# Substitutions in a nanobody against a Roseiflexaceae response regulatory domain

The starting design was a 113-residue nanobody modelled against a response regulatory domain-containing protein from Roseiflexaceae.

Starting design: QVQLQESGGGLVQPGGSLRLSCAASGTDLSRYRVGWYRQAPGKERELVASINGKGITNYAESVEGRFTISRDNVKNTLYLQMNSLKPEDTAMYYCRDNRYDSWGQGTQVTVSS

Target: MAQILIVEDAPDNRTIAELILLDAGHTVMSVGDGASALSVAASLQPDVILMDLSLPRLDGWEATRRLKENPATCGIPVIAFTAHALPNDLDRARAAGCDAVIAKPFEIDNFLRQIDRAIVQPLERSRGNERA

Predicted complex (target, then binder):
């Protein structure tokens, strides 16, 4: 069970991603703008931030950059998810500091695996092996 | 039940050092982000430092370069090494697993000027 912060621009929206994460046993909090993302991430210290980069109203690129510049939040993995997974968007996400990108629509198993990889999650050989 | 027990606080002179410890039971400190918070009299609790399962850290700007968070996975214990202490570091210090909405008793750090 991990603590996950979702940053999305749709007011009052309950996303399929949020429902999937809750069903998987994670704790989820959602915010609707970049300023809220910055302040909530600092106080909440989530295990993962899901940043929706699909819409122009939410400046998720700048929010990601600021999260990665702030010593209080720079170590929190940011996973971008976007409907626009063109090569230029992938390059832009990495330049902003995103740790991974998930295209929408997404497959549930792949989505959950990407979340787990962003957290230190069990390898089958989690018994003190030298792997990360 | 998750139980977190802080220790290692005390009275020190400015410029001094302390190491805080947090022993945990009912939770595994090695897998998820855990951290140290502090509350000075009359102020809200604030982040001091956090560390995730991969060992990646966050620090408040006021303590960066002076404090070091670390973890011993064998002992299930979280540490905060505090160097170059200042009077403004005086506070009650708490360790926390942020997935749970509970706080321990804390350990008092007092830096006398």
């Amino acid at each position: 069970m991990a603590q996950i912060l979702i940053v999305e621009d749709a007011p009052d929206n309950r996303t399929i991603a949020e429902l999937i994460l809750l069903d998987a046993g994670h704790t989820v909090m959602s915010v609707g703008d970049g300023a809220s993302a910055l302040s909530v991430a600092a106080s909440l210290q989530p295990d993962v931030i899901l940043m929706d980069l699909s819409l122009p109203r939410l400046d998720g690129w700048e929010a990601t950059r600021r999260l990665k510049e702030n010593p209080a939040t720079c170590g929190i993995p940011v996973i971008a998810f976007t409907a626009h997974a063109l090569p230029n968007d992938l390059d832009r996400a990495r330049a902003a500091g995103c740790d991974a990108v998930i295209a929408k629509p997404f497959e549930i198993d792949n989505f959950l695996r990407q979340i787990d990889r962003a957290i230190v999650q069990p390898l089958e050989r989690s018994r003190g092996n030298e792997r990360a | 039940q998750v139980q977190l027990q802080e220790s290692g606080g005390g009275l020190v002179q400015p410029g001094g050092s302390l190491r805080l410890s947090c022993a945990a039971s009912g939770t595994d400190l090695s897998r998820y982000r855990v951290g140290w918070y502090r509350q000075a009299p009359g102020k809200e609790r604030e982040l001091v430092a956090s560390i995730n399962g991969k060992g990646i850290t966050n620090y408040a700007e006021s303590v960066e370069g002076r404090f070091t968070i670390s973890r011993d996975n064998v002992k299930n214990t979280l540490y905060l090494q505090m160097n170059s202490l200042k009077p403004e570091d005086t506070a009650m210090y708490y360790c926390r697993d942020n997935r749970y909405d509970s706080w321990g008793q804390g350990t008092q750090v007092t830096v006398s000027s």

Numbering is sequential along each chain. The binder's CDR2 lay along the target's Pro71–Gly75 loop, while CDR1 and CDR3 met the target's N-terminus. Binder Arg33, Leu47, Ser50 and Asn58 surrounded target Gln45. All structures and binding effects here are predictions, and experiments might show otherwise.

## Y59N

Binder Tyr59 in CDR2 made backbone-to-backbone hydrogen bonds with target Pro71 and Ala72. The complex bearing Y59N was predicted to be looser than that of the starting design, which remained the reference. The candidate had no reliable pose. Asparagine offers the same backbone groups, so the ring may have helped position them.

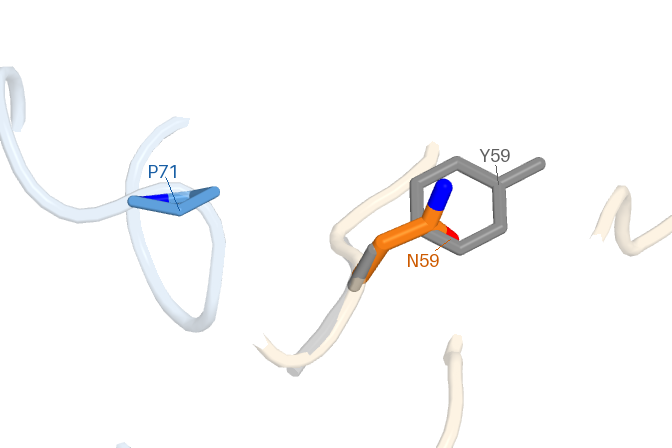
Y59N overlaid on the reference pose, with the old side chain gray, the new one orange and target Pro71 blue. In every panel, a dashed line is a polar contact in that particular model; a bond that most other predictions lack is treated as absent in the text.

## I56S

Binder Ile56 in CDR2 rested against target Gly75. The computed effect of I56S was favorable, and this candidate became the reference. Ser56 still touched Gly75. A small polar group may suit the loop's backbone better than a branched hydrocarbon, though the contacts alone did not explain the gain.

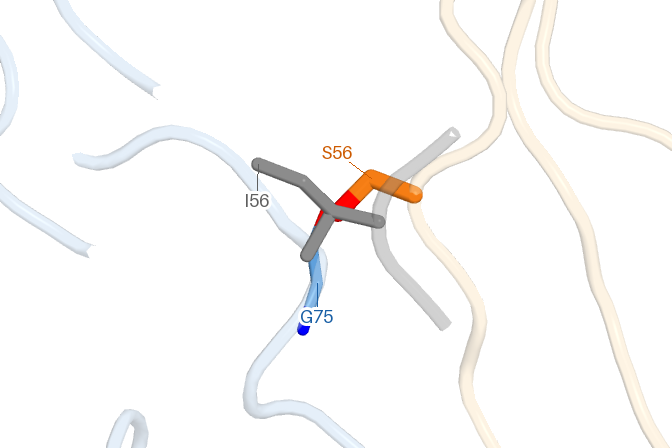
I56S beside target Gly75.

## N58W

Binder Asn58 in CDR2 hydrogen-bonded to target Gln45 and the backbone of Ala72, Cys74 and Gly75. Bearing N58W, the binder was predicted to bind far less strongly. No dependable pose emerged. A bulky indole probably could neither fit this space nor replace the amide's hydrogen bonds.

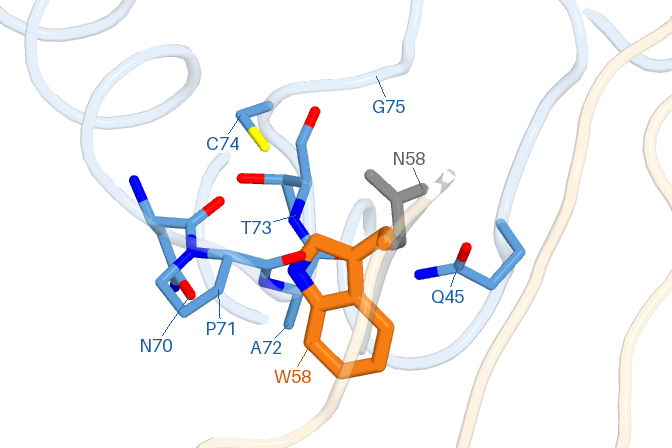
N58W overlaid on the reference pose, with target Gln45 and Asn70–Gly75.

## Y59D

Binder Tyr59 still paired with the backbone of target Pro71 and Ala72. The predicted outcome of Y59D was a large loss of binding. The candidate's placement was uncertain. As with asparagine, the ring was gone, and a negative charge may have added to the cost.

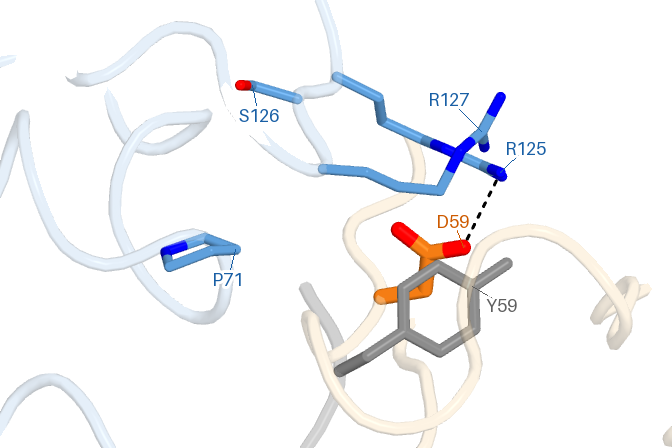
Y59D with target Pro71 and Arg125–Arg127.

## N52E

Binder Asn52 in CDR2 only grazed target Gly75 and Pro77. With N52E, modelled binding weakened sharply. New contacts could not be assigned, but a longer, charged side chain may have been hard to accommodate beside this loop.

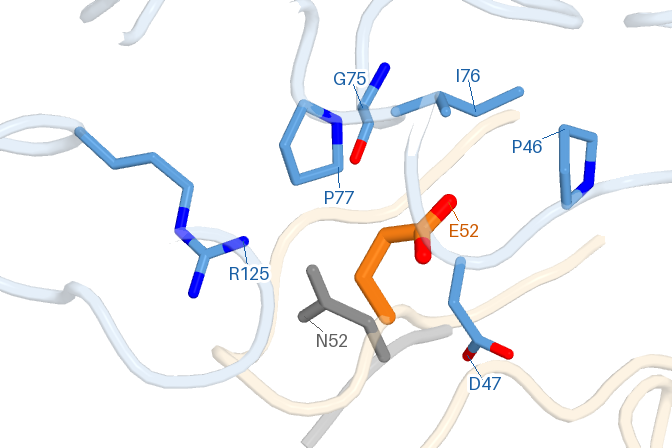
N52E overlaid on the reference pose, near target Asp47, Gly75 and Pro77.

## R31I

Binder Arg31 in CDR1 had marginal contact with target Ile119, at the end of a helix. The R31I complex was predicted to be much looser than the reference. Its geometry was unresolved, and so faint an original contact did not explain the loss.

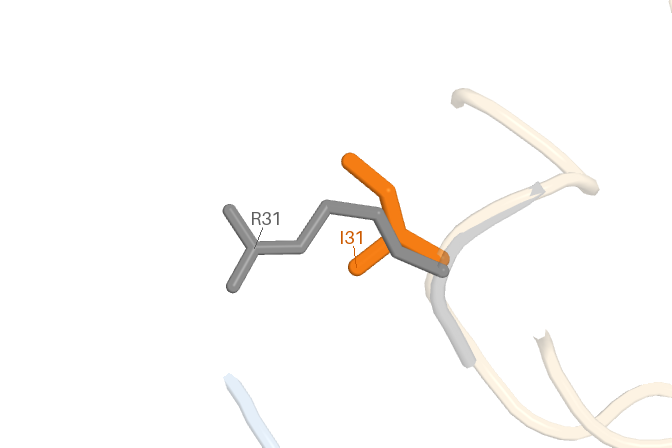
R31I overlaid on the reference pose, with no target residue close enough to draw.

## K54V

Binder Lys54 in CDR2 lay against target Val120. The computed effect of K54V was strongly unfavorable. The candidate found no convincing pose. Although valine is hydrophobic, it may have lacked the reach and flexibility that lysine brought to this contact.

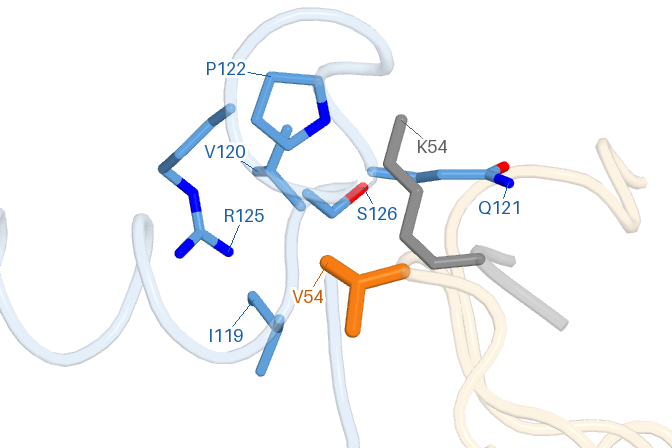
K54V near target Ile119–Pro122.

## N52T

Binder Asn52 sat just within reach of target Gly75 and Pro77. Bearing N52T, the binder was expected to bind much less strongly. It could not be placed reliably. Since both glutamate and the small, neutral threonine fared badly, asparagine may have been supporting the shape of CDR2.

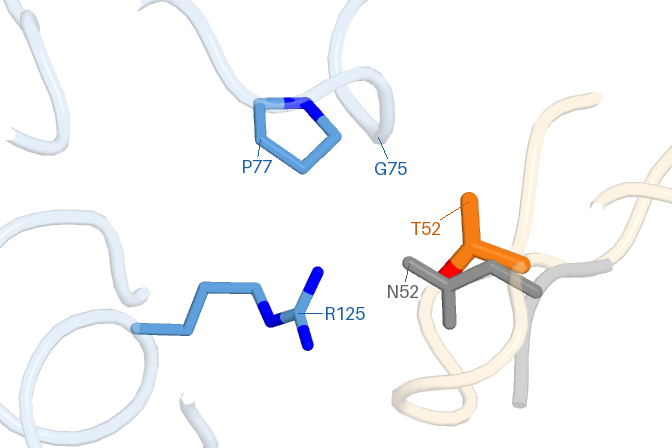
N52T overlaid on the reference pose, with target Gly75, Pro77 and Arg125.

## Y59F

Binder Tyr59 held target Pro71 and Ala72 through its main chain. The predicted outcome of Y59F was a gain in binding, making I56S/Y59F the reference. Phe59 kept the same backbone bonds. Taken with the asparagine and aspartate candidates, this suggested that the ring mattered and the hydroxyl was dispensable. The contacts did not show why removing it helped.

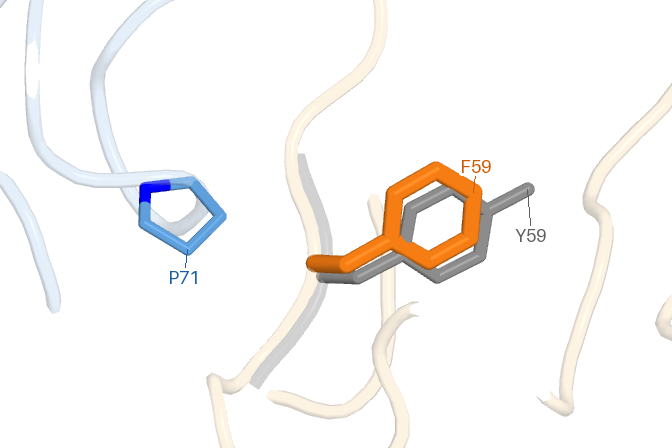
Y59F beside target Pro71.

## S30G

Binder Ser30 in CDR1 had no persistent contact with the target. With S30G, predicted binding held about steady, and the substitution was not carried forward. Gly30 likewise made no lasting contact, which may explain the tolerance. Elsewhere, binder Asn98 lost a hydrogen bond to the backbone of target Gln45 without evident cost.

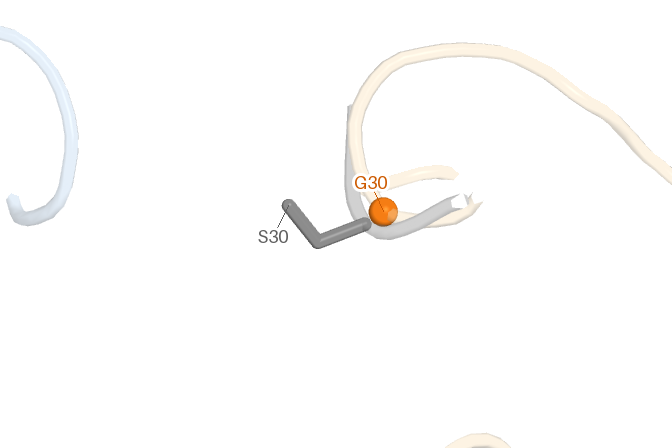
S30G, with no target residue close enough to draw.

## R99K

Binder Arg99 in CDR3 hydrogen-bonded to the backbone of target Met1 and touched Ala2. The R99K complex was predicted to be tighter, and I56S/Y59F/R99K became the reference.

Lys99 lay against Met1 without that hydrogen bond. Binder Arg96 gained a hydrogen bond to the backbone of target Leu44, and binder Asn98 gained one to target Asp47, along with contact with Gln3. Binder Asn58 lost its bond to the backbone of target Ala72. The slimmer lysine may have let its CDR3 neighbors settle closer while preserving the positive charge.

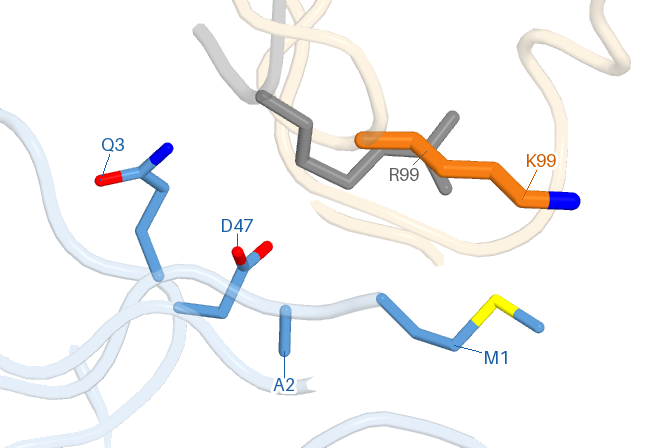
R99K with target Met1, Ala2, Gln3 and Asp47.

## S50M

Binder Ser50 in CDR2 hydrogen-bonded to target Gln45. The computed effect of S50M was highly unfavorable. No trustworthy arrangement emerged. Methionine lacks the hydroxyl and probably crowded the space around Gln45.

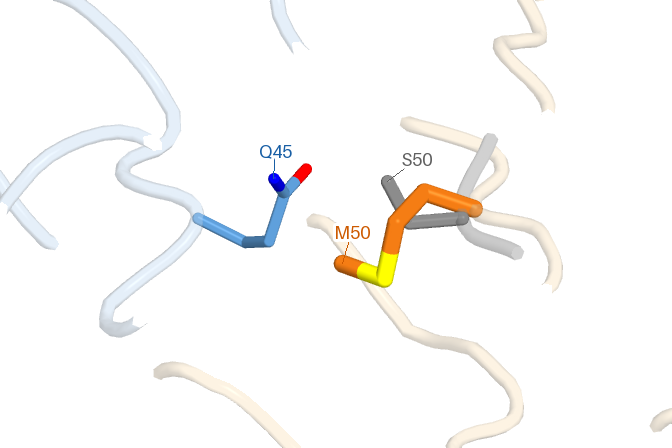
S50M beside target Gln45.

## Y32R

Binder Tyr32 in CDR1 nestled among target Met1, Ala2, Asp47 and Ile119. Bearing Y32R, the binder was predicted to bind far more weakly. Its contacts were uncertain. Despite the nearby aspartate, this largely nonpolar patch seemed to suit a ring better than a flexible, charged chain.

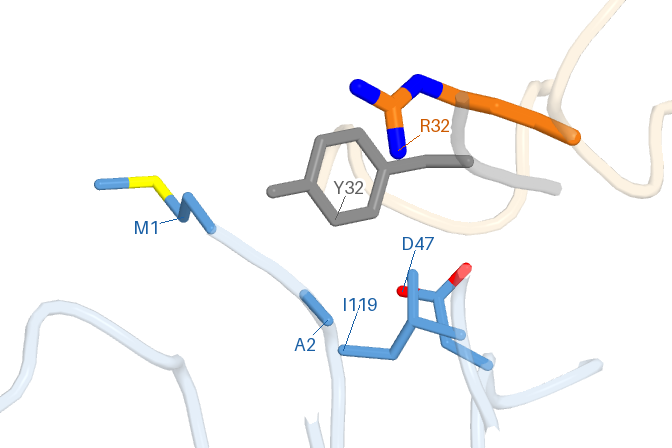
Y32R with target Met1, Ala2, Asp47 and Ile119.

## R33S

Binder Arg33 in CDR1 leaned on target Gln45, hydrogen-bonded to the backbone of Gly75 and used its own backbone to bond with Asp47. The modelled outcome of R33S was a large loss of binding. No clear pose was found. Serine was probably too short to bridge the two target loops.

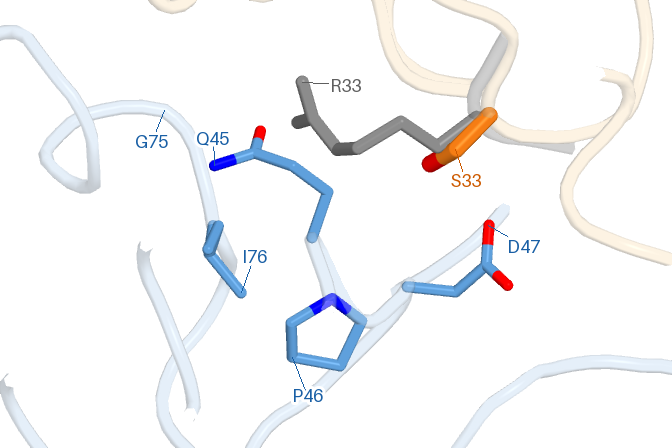
R33S overlaid on the reference pose, with target Gln45–Asp47, Gly75 and Ile76.

## G53Y

Binder Gly53 in CDR2 lightly brushed target Ile119. With G53Y, predicted binding weakened greatly. The complex was poorly defined. There may have been no room for a ring beside the target helix, or the CDR2 turn may have needed glycine's flexibility.

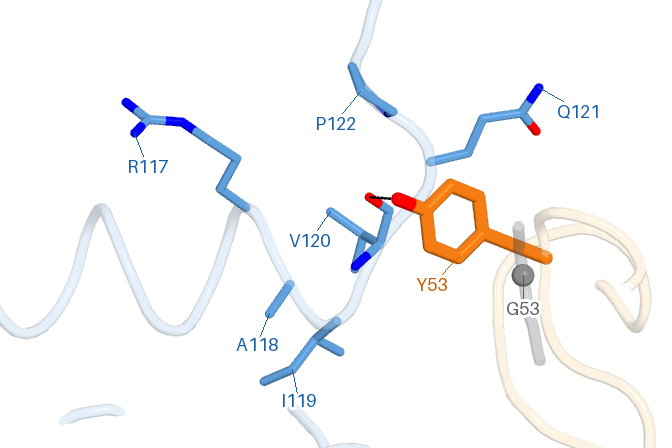
G53Y near target Arg117–Pro122.

## Y32V

Binder Tyr32 spanned target Met1, Ala2, Asp47 and Ile119. The Y32V complex was predicted to be far looser than the reference. It too lacked a reliable pose. Together with Y32R, this suggested that the patch needed the ring's broad, flat surface, and that hydrophobicity alone was insufficient.

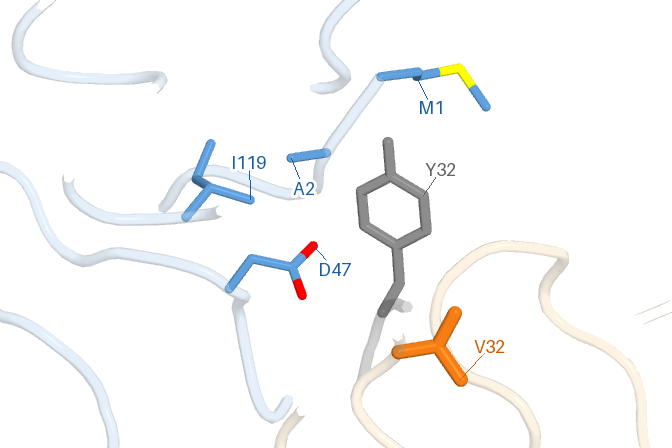
Y32V with target Met1, Ala2, Asp47 and Ile119.

## The resulting design

The best design carried I56S/Y59F/R99K. It was predicted to bind far better than the start, with moderate confidence in its modelled interface.

Final sequence: QVQLQESGGGLVQPGGSLRLSCAASGTDLSRYRVGWYRQAPGKERELVASINGKGSTNFAESVEGRFTISRDNVKNTLYLQMNSLKPEDTAMYYCRDNKYDSWGQGTQVTVSS

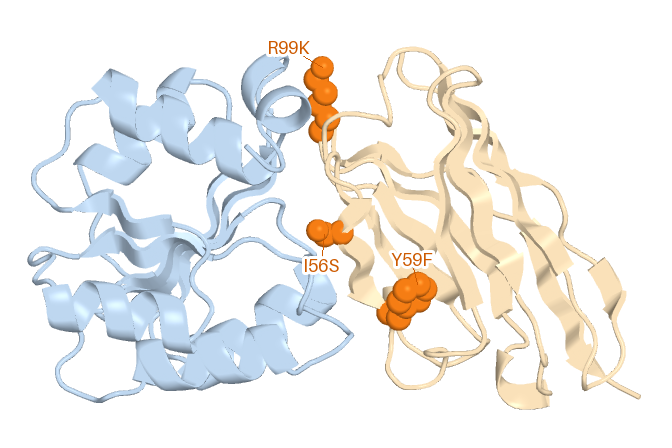
The final complex, with the target pale blue, the binder pale orange and the I56S/Y59F/R99K side chains as orange spheres.

## What this target wants from a binder

The predictions favored compact polar side chains facing target Gln45 and the Pro71–Gly75 loop. Binder Ser50 and Asn58 supplied hydrogen bonds there, while the long Arg33 linked the two sites. They also favored an aromatic ring at binder position 32, against target Met1, Ala2 and Ile119, and lysine's reach at 54, against target Val120.

The predicted gains came from modest trimming of the binder: a small polar residue at 56, a ring without a hydroxyl at 59, and lysine at 99, with its neighbors Arg96 and Asn98 hydrogen-bonding to the target.

The predictions disfavored added bulk at binder positions 50, 53 and 58, loss of the rings at 32 and 59, and shorter side chains at 33 and 54. They also favored keeping binder Arg31 and Asn52, where light contact with the target did not mean a residue was safe to replace.